A phenylalanine sits on a helix at the binding site of the target, fungal mitochondrial monothiol glutaredoxin-5.

Target sequence: MFARAGLRTLLAQRRSLSDEARKLIDDAVNKNTLVVFMKGSPEAPQCGFSRAVCQILEVQGVPREKIMSFNCLEDPELREGIKEYSDWPTIPQVYVKGEFVGGCDIMISMHQSGELEKLLVAEGLAEELPPLAEEK

Starting minibinder, 64 residues: QSELARKEERVKNAAKKLIKEIEKLGEEEAILIYIMLLVAAQAESIDEVYDMLEDILEIVKARQ

Every structure and effect on binding here comes from computation, not experiment. The binder meets the target with helices 2 and 3. Each design is built from the reference, the best so far, and its changes carry forward only if it becomes the new reference.

Scored M36L, E48D, E58L and R63H. Originally, M36 touches target F49, C104 and D105, E48 hydrogen-bonds to the target G48 backbone, E58 meets target P89, and R63 salt-bridges target D105. Predicted verdict: loss. L36 keeps its partners and L58 adds target T90, but the shorter D48 disengages and H63 makes only a hydrogen bond. Either polar change could be responsible.

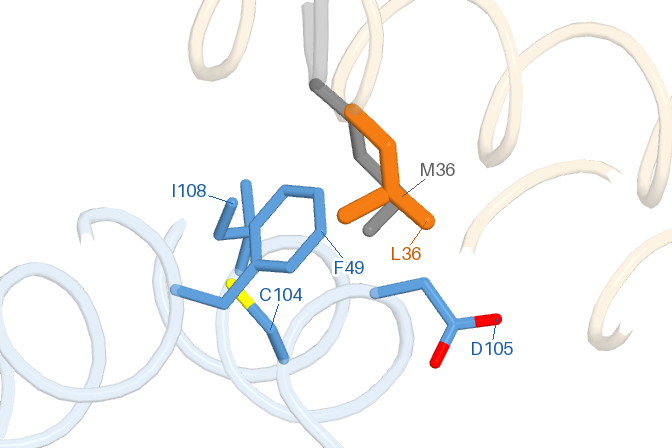
M36L beside target F49, C104, D105 and I108, with the old side chain gray, the new orange and target residues blue. In every panel, a dashed line is a polar contact in that particular model; the discussion ignores those that don't recur across predictions.

I56M replaces a helix 3 isoleucine resting on target F49. Modelled in complex, the variant seems to bind about equally well. Methionine reaches the same ring, suggesting some latitude in hydrophobic shape.

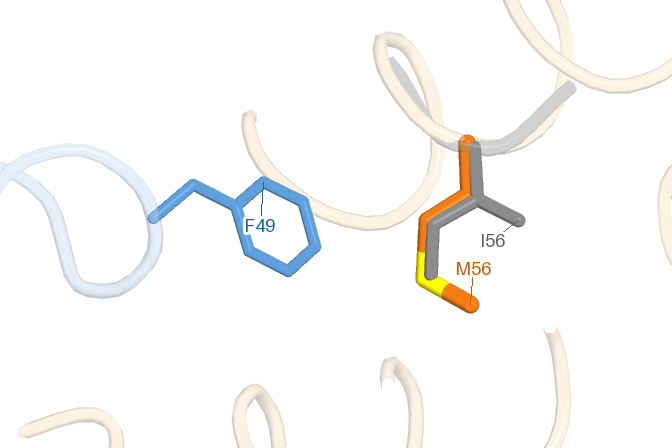
I56M beside target F49.

L32M, I59V, A62V and R63E come together. Beforehand, L32 touches target D105 and I108, I59 target W88, T90 and D105, and A62 target W88 and P89, while R63 pairs with target D105. The set is predicted to weaken binding. M32 trades target I108 for I106, V59 retains only W88, V62 only P89, and binder M36 leaves target C104. E63 disengages, possibly repelled by target D105, though no change is isolated.

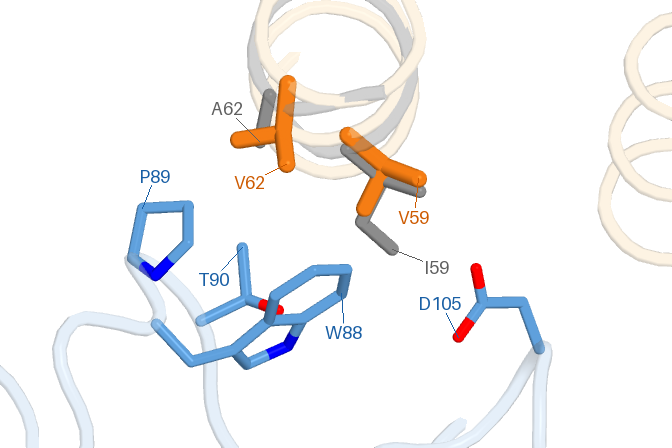
I59V and A62V with target W88, P89, T90 and D105.

The binder is changed by I59L alone, where isoleucine touches target W88, T90 and D105. Predicted binding suffers. Leucine loses D105, and binder A62 leaves target W88 and P89. Isoleucine's branching may help seat this end of helix 3.

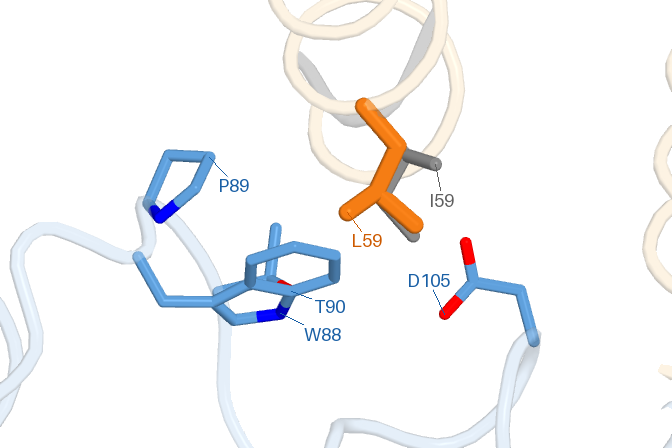
I59L with target W88, P89, T90 and D105.

Scored E48W, replacing the glutamate bonded to the target G48 backbone. Predicted verdict: loss. Tryptophan lies against target Q46, C47 and G48, and binder Q42 and E44 engage target R51. These additions apparently cannot make up for the carboxylate's hydrogen bond.

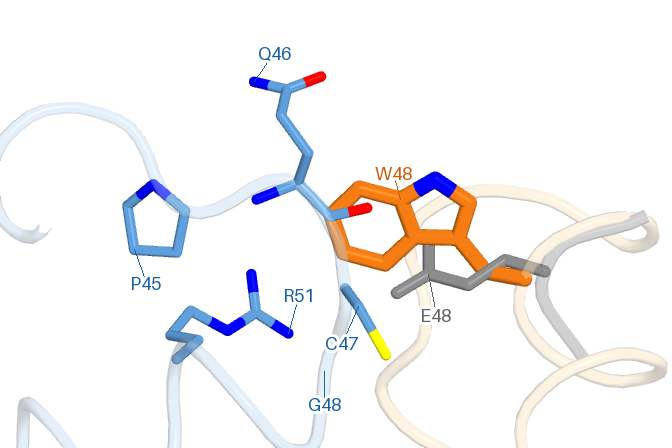
E48W near target Q46, C47, G48 and R51.

D55S replaces a helix 3 aspartate that salt-bridges target K39 and touches target F49 and T90. The modelled variant seems a weaker binder. Serine keeps only F49, so the missing charge pair is a likely cause.

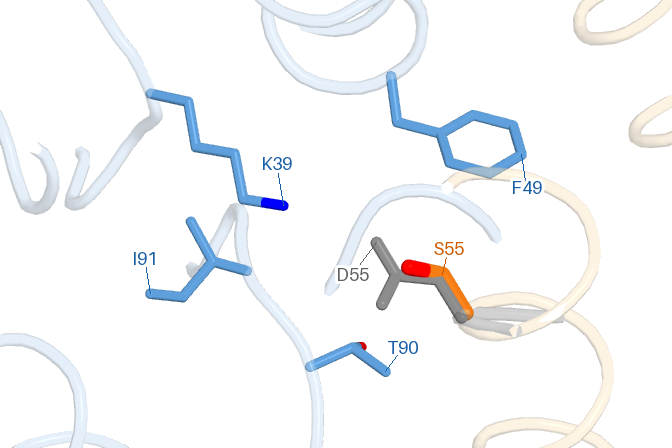
D55S with target K39, F49, T90 and I91.

L32F, V39M, M52I and E58S span both helices. In the reference, L32 touches target D105 and I108, V39 target F49, M52 target G48 and F49, and E58 target P89. The combination is expected to render binding far weaker. No reliable placement emerges, so contacts cannot explain the result.

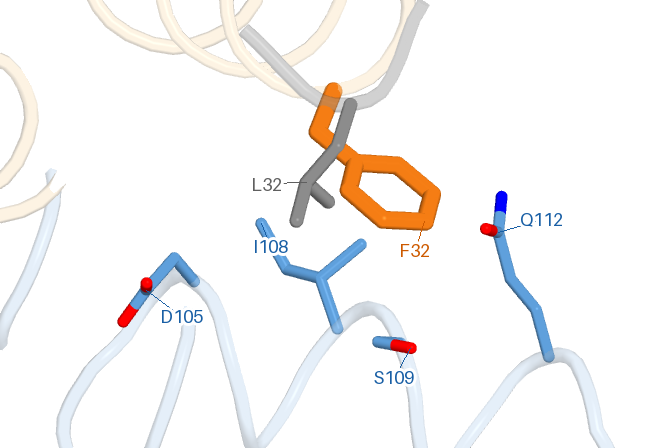
L32F, laid onto the earlier design's pose, with target D105, I108, S109 and Q112.

The binder is changed by R63Y, at the end of helix 3, where arginine salt-bridges target D105. Predicted binding improves, and this becomes the reference. Tyrosine hydrogen-bonds to D105, while binder M52 gains target C47 and binder D55 leaves target F49. A rigid ring may present a donor more favorably than flexible arginine does.

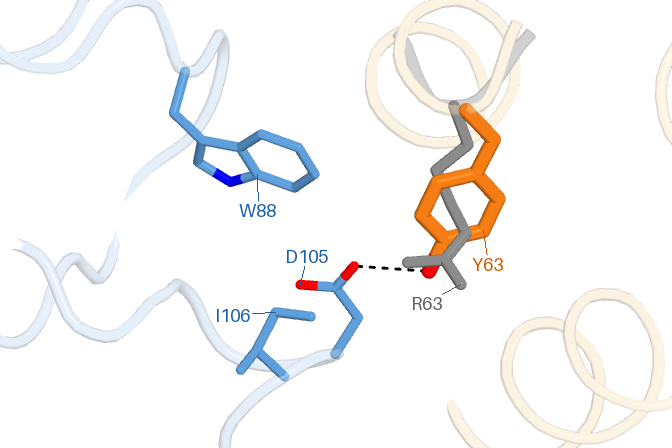
R63Y with target W88, D105 and I106.

Scored I35V and D55S, where I35 touches target I108 and D55 engages target K39 and T90. Predicted verdict: loss. V35 keeps I108 and S55 keeps T90, but the salt bridge disappears. Given its earlier result alone, D55S may be explanation enough.

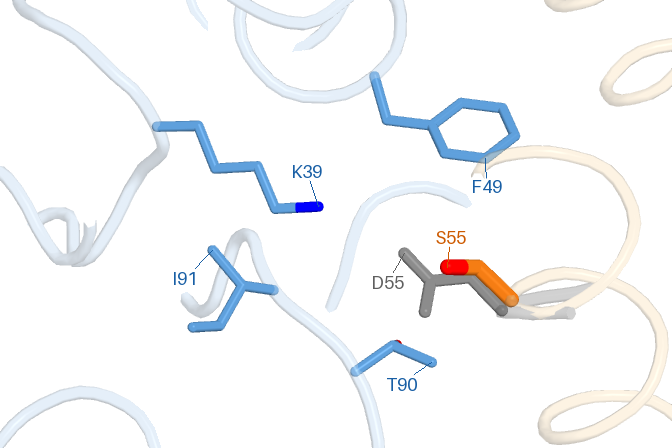
D55S among target K39, F49, T90 and I91.

E27P and I35N alter helix 2, where E27 has no lasting target partner and I35 rests on target I108. The modelled variant seems a stronger binder and becomes the reference. P27 stays unengaged, while N35 keeps I108 and hydrogen-bonds to target Q112, a plausible but unisolated source of the gain. Nearby contacts shift: binder V39, E48 and Y63 gain target A52, R51 and W88 respectively, while binder L32, V39 and M52 lose target I108, G48 and C47.

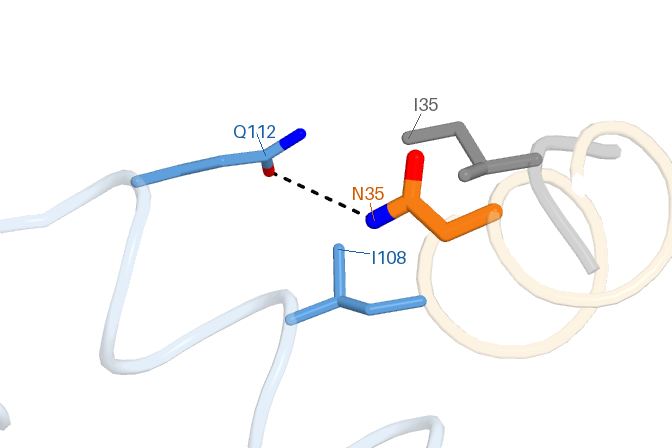
I35N with target I108 and Q112.

L57I changes a helix 3 leucine lacking any stable target contact. It is predicted to leave binding about level with the reference. Isoleucine finds no partner either, probably explaining the indifference.

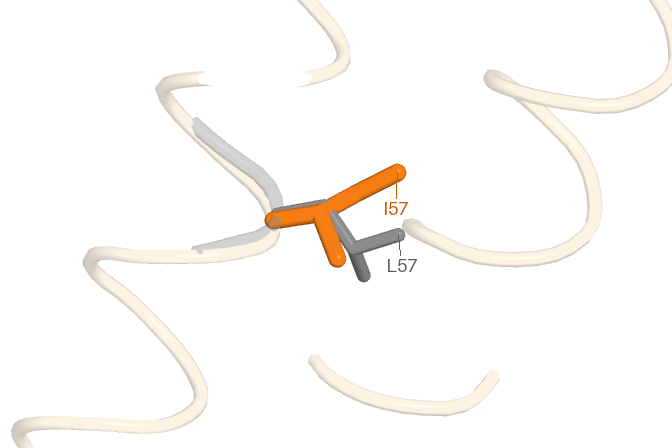
L57I, with no target residue close enough to draw.

The binder is changed by E48F and Y63F, where E48 bonds to target G48 and R51, and Y63 engages target W88 and D105. What follows is a large predicted impairment. F48 touches target Q46 and C47, F63 keeps W88, and binder E44 picks up R51. Neither phenylalanine can supply the old polar bonds, which likely drives the drop.

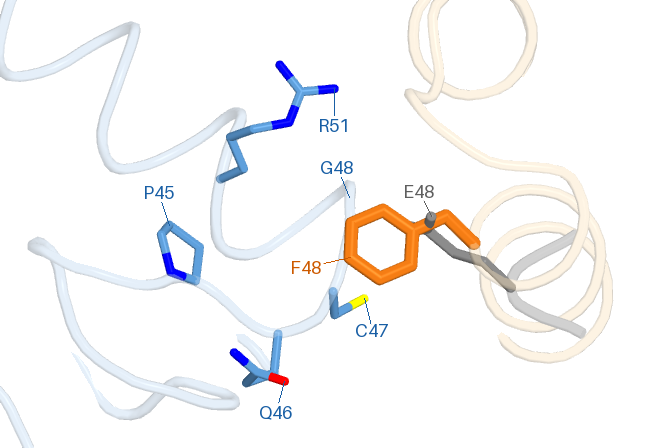
E48F near target Q46, C47, G48 and R51.

Scored L32N and Y63H, where L32 lies against target D105 and I106, and Y63 engages target W88 and D105. Predicted verdict: large loss. N32 merely grazes target D105 and S109, and H63 holds no partner. Lost hydrophobic packing and histidine's shorter reach may both contribute.

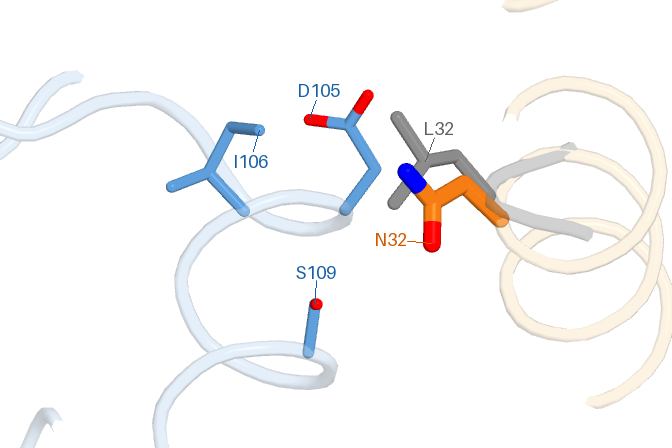
L32N with target D105, I106 and S109.

N35Q and D55Y enlarge two side chains: N35 meets target I108 and Q112, and D55 target K39, F49 and T90. The modelled variant seems a far weaker binder. Q35 loses the Q112 bond. Y55 spreads onto target I91, P92 and C104 and hydrogen-bonds to T90 and the I91 backbone, but forfeits the salt bridge, while binder E48 loses its bond to target G48. Broader contact apparently cannot replace those polar pairings.

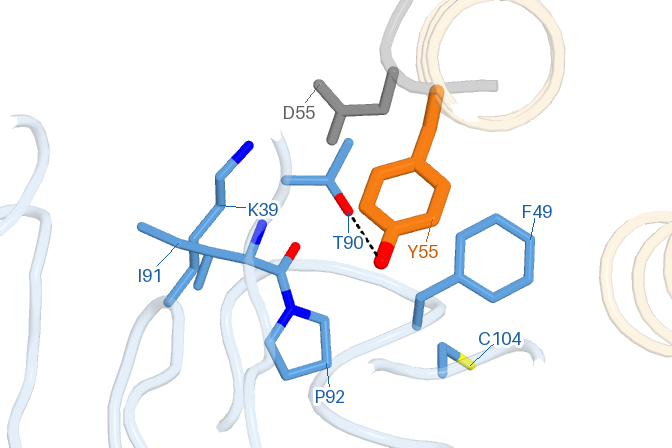
D55Y with target K39, F49, T90, I91, P92 and C104.

A30K replaces a helix 2 alanine with no persistent target contact. Binding is expected to stay about the same. Lysine also remains unengaged, presumably too distant for its charge to matter.

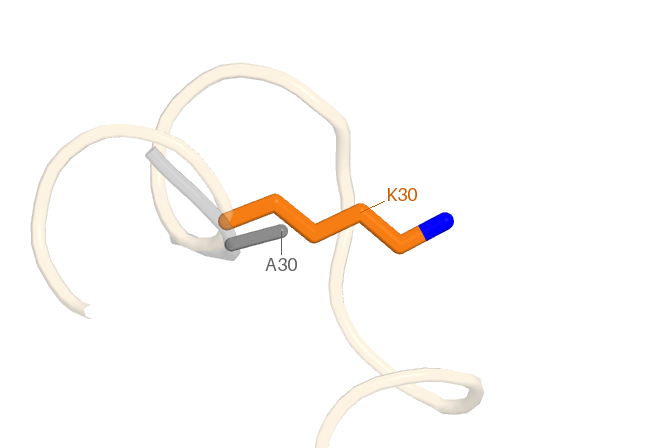
A30K, with no target residue near enough to show.

The binder is changed by A30K, I31Y, L38A and I56L. Of the old residues, only I56 steadily touches the target, at F49. What follows is a predicted enhancement, and all four enter the reference. Y31 hydrogen-bonds to target Q112, L56 keeps F49, binder A62 gains target W88, and K30 and A38 remain unengaged. The new bond plausibly helps, though its share is not isolated.

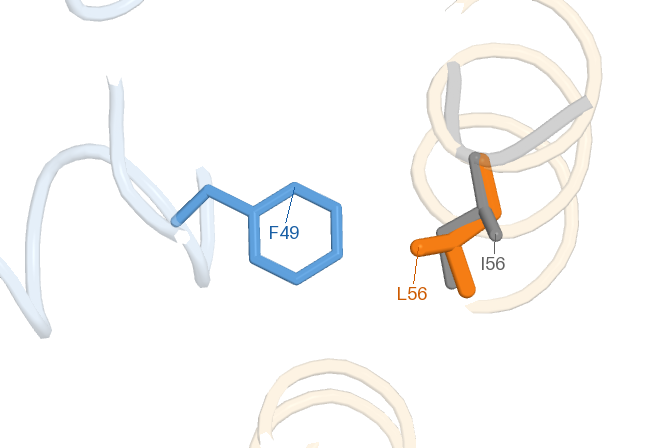
I56L beside target F49.

Scored M52F, at a helix 3 methionine lying over target G48 and F49. Predicted verdict: large loss. Phenylalanine keeps both partners and binder V39 gains G48, but binder E48 loses its bond to that glycine's backbone. The rigid ring may fit poorly where methionine can bend.

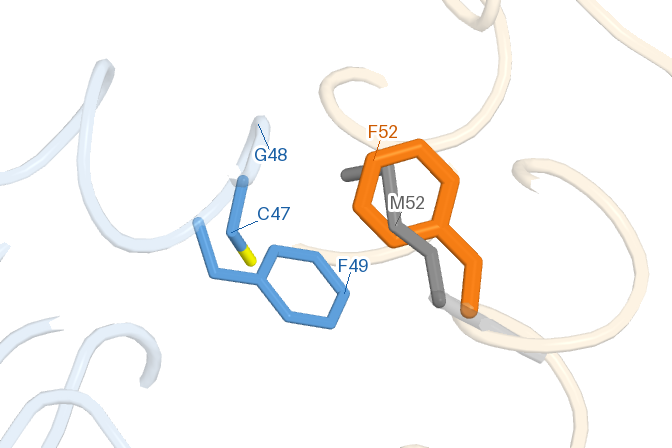
M52F with target C47, G48 and F49.

The best design carries E27P, A30K, I31Y, I35N, L38A, I56L and R63Y. It is predicted to bind far better than the start, with a confidently modelled interface.

Final sequence: QSELARKEERVKNAAKKLIKEIEKLGPEEKYLIYNMLAVAAQAESIDEVYDMLEDLLEIVKAYQ

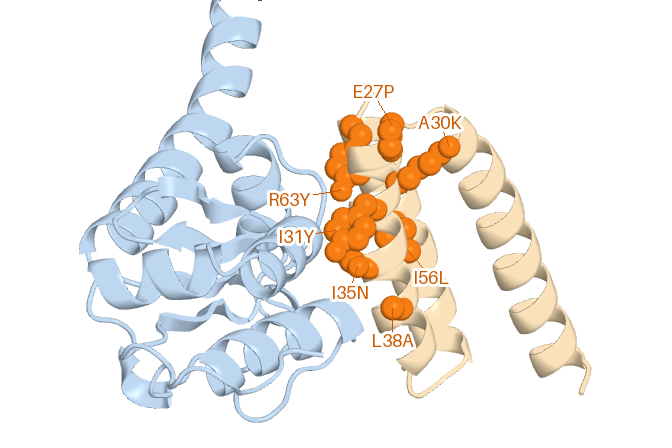
The final complex, with the target pale blue, the binder pale orange and side chains that differ from the start as orange spheres.

The predictions favor a hydrophobic cluster around target F49, made of binder M36, V39, a flexible M52, and leucine, isoleucine or methionine at 56. Binder I59 and a small A62 suit the target loop from W88 to T90.

Around that core, they favor matched polar groups: glutamate at binder 48 for the target G48 backbone and R51, and aspartate at binder 55 for target K39, with binder E44 and D51 adding salt bridges to R51 and K39 respectively. Tyrosine at binder 63 offers a ring to target W88 and a hydroxyl to target D105, while binder Y31 and N35 hydrogen-bond to target Q112. They disfavor removing the binder's acids at 48 or 55, placing phenylalanine at 52 or leucine at 59, and trading established polar bonds for extra aromatic contact.